User: Which surface of the serine-protein kinase RsbW from Tissierellia does this nanobody cover?

Target: MNDKIELKLPSKPEYISLIRLTASSIANNIDLNVDEIEDIKVCISEACINVLNFADTEEINVLFNLKEDGIYIEIKDVLEDIPEDVEHSKQGIMGLLIINSLMDSVEFKDSHIIMIKYI

Starting nanobody: QVQLVESGGGLVRTGGSLRLSCAASGSDLIIVLAKWYRQAPGLQREWIATITFYGITHYASSVEGRFTGSRENEETVYLYLNNLEPEDTAVYYCEVIIAQNLQSYWGQGTQVTVSS

Here is the predicted structure of the unmutated complex.
């Protein structure tokens, strides 16, 4: 399996719920339990909030890649190194800690966060 | 070392309310995320709520609208159980993730019993 689903949405808070619904729908098609799916949805929220708060962009870009070993979620324009002297800094730092604690693997590459949950 | 204590369970009548508490103790702890679960006798553990550092909450459909999670401070979270029904009878557990080491910790559970 190597299905790819890409979302491009306006960079607005109201579209985060659509991304979570899409993730839930996709994850129900693979061998993840309810707890794992909820963890993915929390992490998507934290990553998207990072984009809303820190990225100078008009869009939220999400790629879901369904592989045989799990779900790979890429979100563009997530800031890894959050300055301590900006608005929302503590929230952003804690959001990245949440993602690292809940996902099986987290990687930053070319201004994308790559979050992986293995099956 | 980190110790996690749930409290606030007890016996309550149908329609009643309880406040469950989940407190982490140790040196300078920050809860990044807390999850609440419950387990009725003979059933599998059920996820019911997630509370993040800034108080963002997610709920299972079985409890949404009746249960409310909140963060008291960096070391303590609450779960408010309202309009309780006999079907809510269970041992309630919290799992927390601590900022210092990103490890998860479980409490021993607190019994909630709802009588008719």
């Amino acid at each position: 399996m190597n299905d790819k689903i890409e979302l491009k949405l306006p960079s607005k808070p109201e579209y985060i719920s659509l991304i979570r619904l899409t993730a839930s729908s996709i994850a129900n098609n693979i061998d993840l339990n309810v707890d794992e799916i909820e963890d993915i949805k929390v992490c998507i929220s934290e990553a998207c909030i990072n984009v809303l708060n820190f990225a100078d962009t008009e869009e939220i870009n999400v790629l879901f890649n369904l592989k045989e070993d799990g779900i790979y979620i890429e979100i563009k324009d997530v800031l890894e190194d959050i300055p301590e002297d900006v608005e929302h800094s503590k929230q952003g730092i804690m959001g990245l800690l949440i993602i690292n604690s809940l996902m099986d693997s987290v990687e930053f590459k070319d201004s994308h966060i790559i979050m992986i949950k293995y099956i | 070392q980190v110790q996690l204590v749930e409290s606030g369970g007890g016996l309550v009548r149908t329609g009643g309310s309880l406040r469950l508490s989940c407190a982490a103790s140790g040196s300078d702890l920050i809860i990044v995320l807390a999850k609440w679960y419950r387990q009725a006798p003979g059933l599998q553990r059920e996820w019911i709520a997630t509370i993040t550092f800034y108080g963002i909450t997610h709920y299972a459909s079985s409890v949404e609208g009746r249960f409310t999670g909140s963060r008291e401070n960096e070391e303590t979270v609450y779960l408010y159980l309202n309009n309780l029904e006999p079907e809510d009878t269970a041992v309630y557990y919290c799992e927390v993730i601590i900022a210092q080491n990103l490890q998860s910790y479980w409490g021993q559970g607190t019994q909630v019993t709802v009588s008719s």

Expert: It covers a largely helical face with neighbouring hydrophobic and acidic patches. All structures and binding outcomes here are computed predictions, not measurements. Numbering runs sequentially along each chain, without an antibody scheme, and mutations always belong to the binder.

User: Does the V32L, I97L variant gain or lose affinity?

Expert: V32 in CDR1 rests on target I98, and I97 in CDR3 on target S101. The variant is predicted to gain affinity. L32 reaches target M94, L97 and I98, while binder L97 keeps the serine contact. Wider hydrophobic coverage may help, though neither mutation is tested alone. This becomes the parent sequence, the baseline for further mutations.

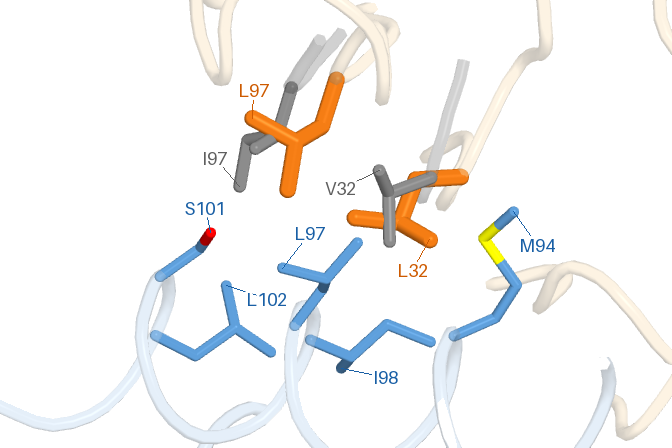
V32L and I97L, with old side chains gray, new ones orange, and target M94, L97, I98, S101 and L102 blue. Here and below, any dashes link polar atoms that lie close in one sampled model; some don't hold up in repeat predictions, and the text doesn't count them.

User: Is the L32M, I56R variant tighter or looser than the parent sequence?

Expert: L32 covers those three hydrophobic residues, and I56 in CDR2 meets target I49. The prediction is far looser, so both mutations are dropped. No reliable pose emerges; placing a charge against isoleucine is one possible cost.

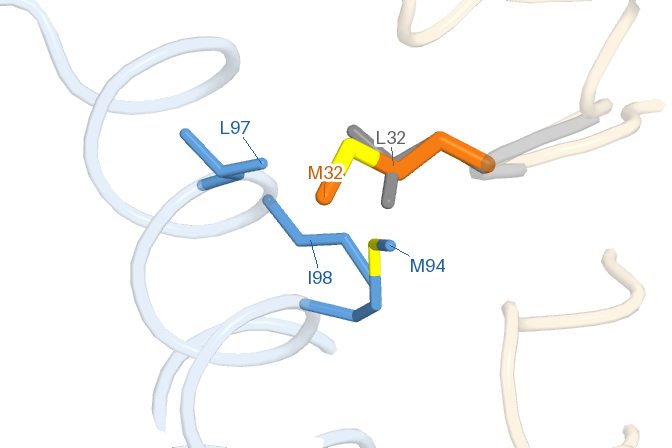
L32M laid onto the earlier pose, beside target M94, L97 and I98.

User: Should I worry about binding with L32M and L33Q?

Expert: L32 sits on the hydrophobic patch, while L33 only grazes target V42, I98 and L102. Yes, predicted binding worsens greatly, with no dependable placement. Glutamine may be too polar for those surroundings, although methionine could also contribute.

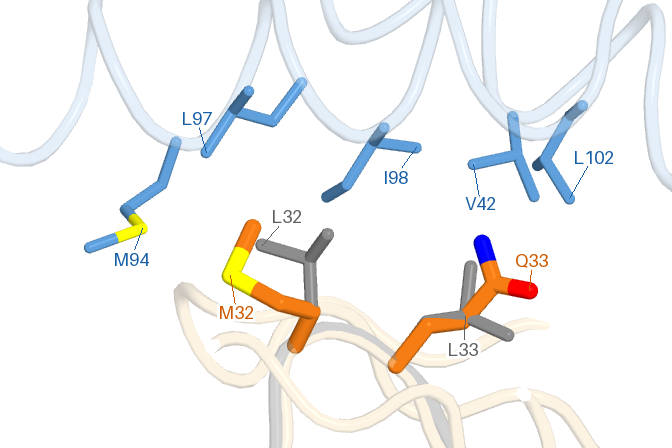
L32M and L33Q laid onto the earlier pose, near target V42, M94, I98 and L102.

User: Do K35H and Y54T strengthen or weaken the complex?

Expert: K35 in CDR1 forms a salt bridge with target D39, and Y54 in CDR2 lies against target K90 and Q91. They weaken the modelled complex severely, leaving its geometry uncertain. Histidine, shorter and mostly neutral, probably cannot replace lysine's charge pairing.

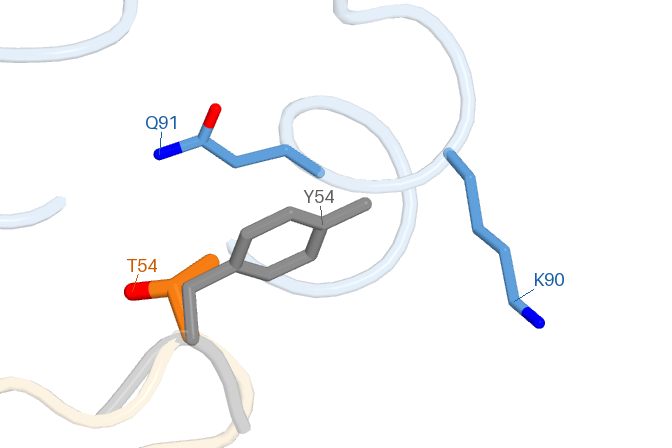
Y54T laid onto the earlier pose, beside target K90 and Q91.

User: Is affinity gained or lost with L32F and L102N?

Expert: L32 touches target M94, L97 and I98, and binder L102 in CDR3 brushes target S101. Neither: predicted affinity is about the same, and the parent sequence stays. F32 adds target S101, to which N102 also hydrogen-bonds. Binder L33 settles against target I98 and L102, and binder A99 against M94, while binder H58 leaves target K41. The extra contacts bring no clear benefit.

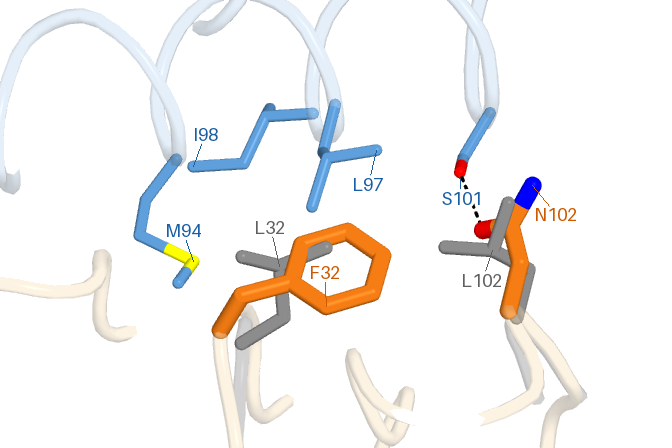
L32F and L102N with target M94, L97, I98 and S101.

User: Do I56N and H58T make a tighter or looser binder?

Expert: In CDR2, I56 contacts target I49, and H58 target K41 and V42. The variant is predicted to be much looser. N56 has no stable partner, T58 only skims target R20 and E38, and L32 loses target L97. Binder Y37 and T50 gain hydrogen bonds to target D35 and E38, respectively, which apparently cannot repay the lost packing.

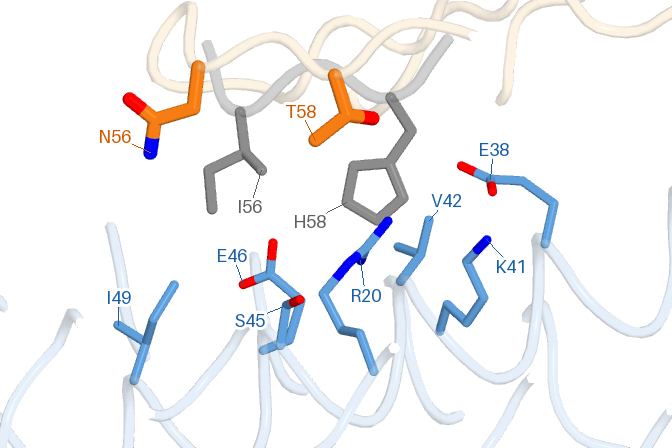
I56N and H58T near target R20, E38, K41, V42 and I49.

User: Is L32F with L33D a cause for concern?

Expert: L32 lies on the hydrophobic patch, with L33 at the edge of target V42, I98 and L102. Yes, binding is expected to fall sharply, and no convincing pose appears. Since F32 is tolerated alongside L102N, suspicion falls on aspartate, whose charge is costly to bury.

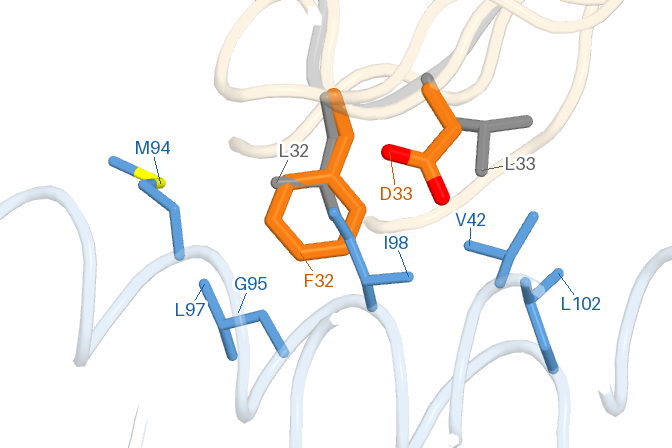
L32F and L33D laid onto the earlier pose, near target V42, M94, I98 and L102.

User: Is the complex stronger or weaker with L33S and F53W?

Expert: L33 makes those same light contacts, and F53 in CDR2 leans on target K90 and M94. It is predicted to be far weaker, with no trustworthy arrangement. Serine may remove useful hydrophobic bulk, or tryptophan may crowd its site.

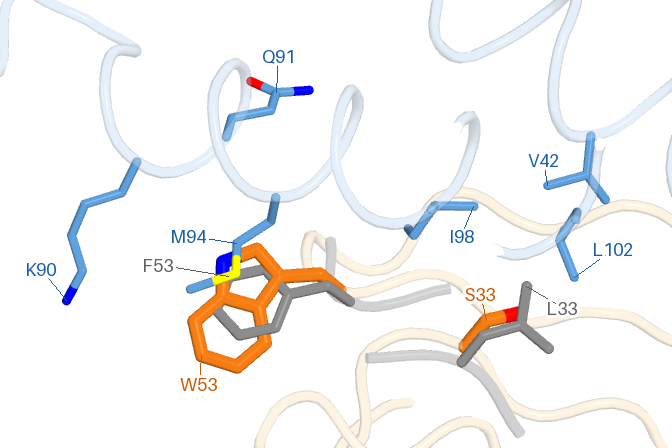
L33S and F53W with target V42, K90, M94, I98 and L102.

User: Does the F53R, Y54Q variant gain or lose affinity?

Expert: Both rings touch target K90, with F53 also on M94 and Y54 on Q91. It loses a great deal of predicted affinity. Its contacts are unresolved, but arginine near the target's lysine could be repulsive.

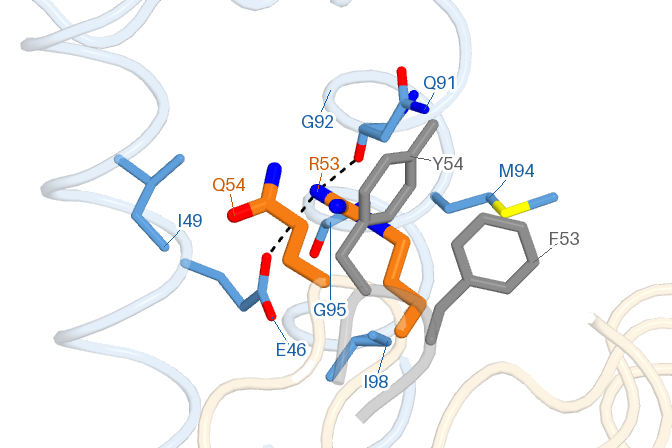
F53R and Y54Q near target E46, I49, Q91, M94 and I98.

User: And F53L with Y54A: tighter or looser?

Expert: These replace the same rings over target K90, Q91 and M94. Looser, by prediction. L53 keeps target M94, but A54 hardly reaches Q91, neither holds K90, and binder L32 loses target L97. Shrinking both side chains seems to give up packing without replacing it.

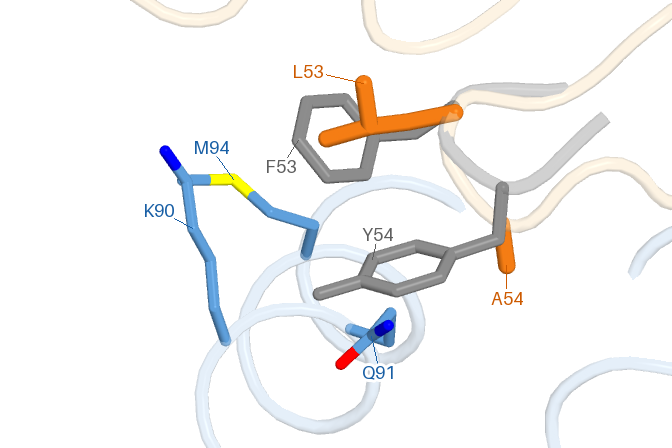
F53L and Y54A beside target K90, Q91 and M94.

User: Should I worry about L32A with H58Y?

Expert: L32 spans target M94, L97 and I98, while H58 meets target K41 and V42. No, the pair is predicted to enhance binding, and becomes the parent sequence. The pose shifts: A32 only grazes target M94 and I98, while Y58 lies against target I16, R20 and S45. Binder L33 now presses on target V42, and K35 adds a salt bridge to target D35 and contact with E38. Target K90 loses its contact with F53 and its salt bridge with binder E74. The larger ring and smaller residue 32 may together permit a better seating.

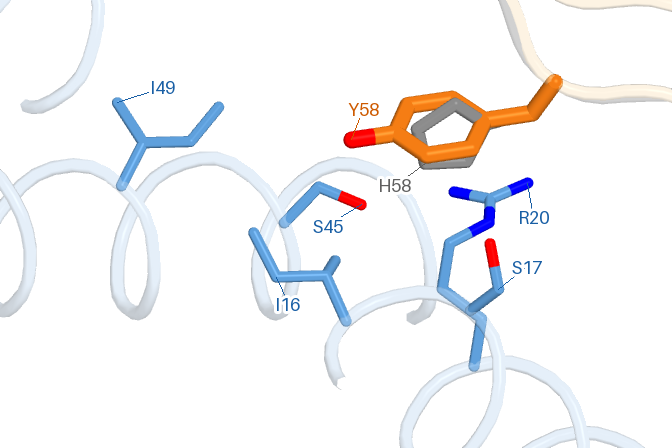
H58Y, with the old binder laid onto the new pose, near target I16, S17, R20, S45 and I49.

User: Do L33V and T52Y strengthen or weaken this complex?

Expert: L33 rests on target V42, and T52 in CDR2 just reaches target E46. They weaken it greatly in the prediction, and no clear pose remains. Valine may be too short, or tyrosine too bulky.

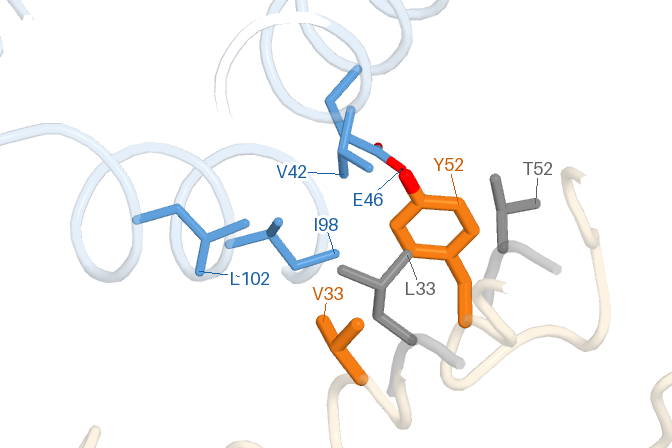
L33V and T52Y with target V42, E46, I98 and L102.

User: Do T50R and Y54Q bring a gain or a loss of affinity?

Expert: T50 in CDR2 hydrogen-bonds to target E38, and Y54 touches target Q91. A large loss is predicted, without a reliable structure. Despite the acidic neighbours, arginine may not fit where the small threonine sits.

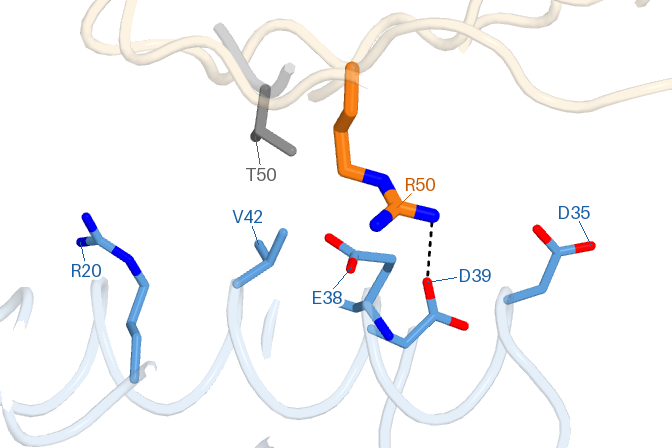
T50R among target R20, D35, E38, D39 and V42.

User: Is the F53V, Y54E variant tighter or looser?

Expert: F53 now contacts target M94, and Y54 target Q91. It is predicted to be tighter, and becomes the parent sequence. V53 touches target M94 and I98, and E54 target I49 and Q91. Binder A32 settles onto target M94 and I56 onto target I49, though binder L97 loses target I98. Closer nesting of CDR2 plausibly outweighs having E54 near the like charge of target E46.

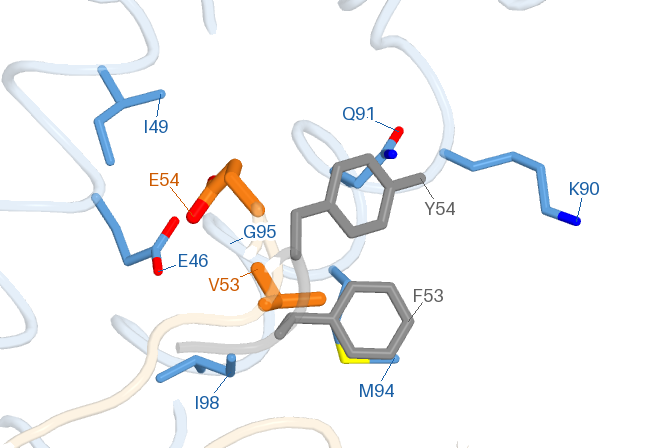
F53V and Y54E with target E46, I49, Q91, M94 and I98.

User: Should L33N with E54D concern me?

Expert: L33 contacts target V42, while E54 lies along target I49 and Q91, near E46. Yes, computed binding is far worse, with no settled pose. Asparagine may suit the target's valine poorly, and aspartate keeps the charge while offering less chain for packing.

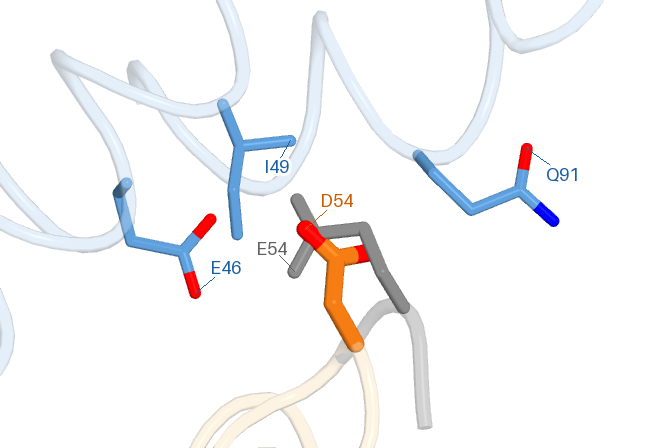
E54D beside target E46, I49 and Q91.

User: Do E54I and L102N strengthen or weaken the complex?

Expert: E54 touches target I49 and Q91; binder L102 meets target L97 and makes a backbone hydrogen bond with target S101. They weaken the modelled complex greatly, leaving no credible pose. Removing the like charge is evidently not enough. L102N is tolerated earlier alongside L32F, but leucine may matter more in the shifted pose.

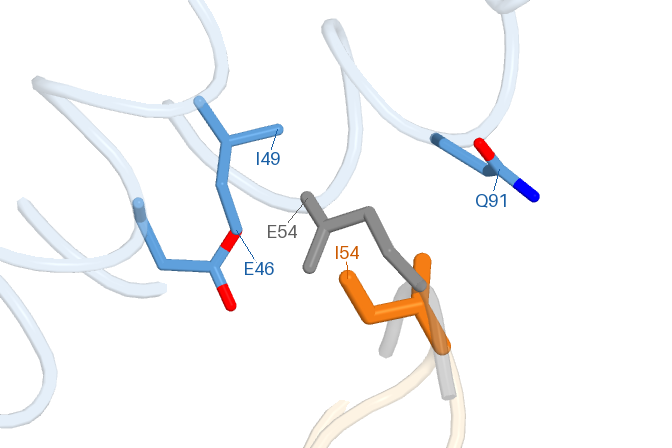
E54I near target E46, I49 and Q91.

User: Does the L33F, L102V variant gain or lose affinity?

Expert: The two leucines rest on target V42 and L97, respectively. Predicted affinity drops steeply, and the placement is uncertain. Both replacements are hydrophobic, so shape probably matters at one or both sites.

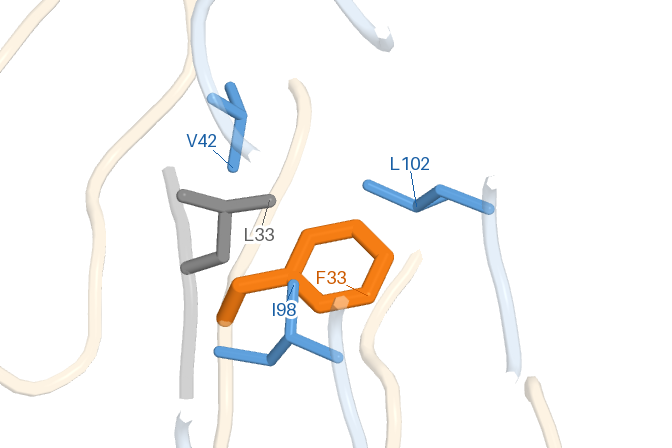
L33F beside target V42, I98 and L102.

User: Is binding tighter or looser with A32L and V53F?

Expert: A32 touches target M94, and V53 target M94 and I98. Looser, in the prediction, so the parent sequence stays. L32 adds target I98, and F53 covers target K90, Q91 and M94. Binder E74 regains its salt bridge, Y58 hydrogen-bonds to target S45, and binder L97 meets target S101. However, binder K35 loses target E38, and framework Y37 and R45 lose target V34. Extra bulk at one end may lift the other.

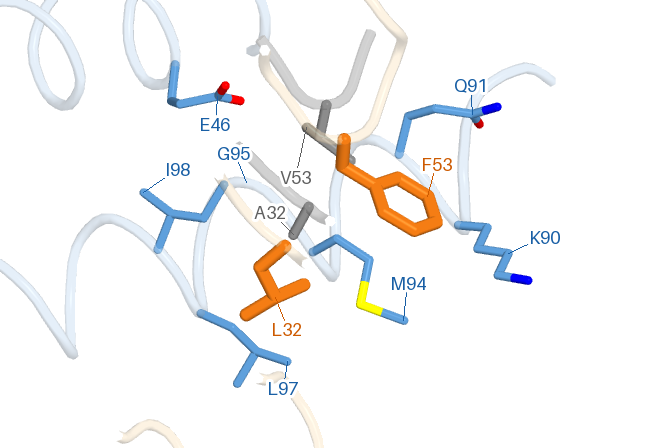
A32L and V53F with target K90, Q91, M94 and I98.

User: Which design is best overall?

Expert: The one carrying V32A, F53V, Y54E, H58Y and I97L relative to the start. Its predicted binding is far better than the starting nanobody's, and its interface is modelled with confidence.

Final nanobody: QVQLVESGGGLVRTGGSLRLSCAASGSDLIIALAKWYRQAPGLQREWIATITVEGITYYASSVEGRFTGSRENEETVYLYLNNLEPEDTAVYYCEVLIAQNLQSYWGQGTQVTVSS

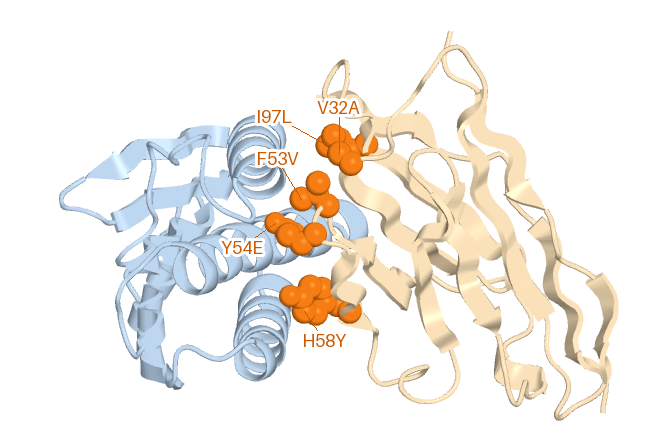
The whole final complex, with the target pale blue, the binder pale orange and side chains that differ from the start as orange spheres.

User: What does this target want from a binder?

Expert: The predictions favor compact hydrophobic residues at binder 32 and 53, facing the target's M94 and I98 patch, with binder L97 on target L102 and binder L102 on target L97. They favor leucine at 33, against target V42: every variant replacing it fares far worse, though each carries a second mutation. Binder I56 and E54 cover target I49, and tyrosine at 58 spans target I16, R20 and S45.

On the acidic patch, the favored design pairs binder K35 with target D35 and D39, and offers hydrogen bonds from Y37 to target D35 and from W47 and T50 to target E38.

Because the mutations come in pairs, individual preferences remain inferences. The predictions argue against polar residues at 33 or 56, losing the lysine at 35, large residues at 50 or 52, and restoring bulk at 32 and 53 together. They favor a fit across both patches over extra contacts on just one.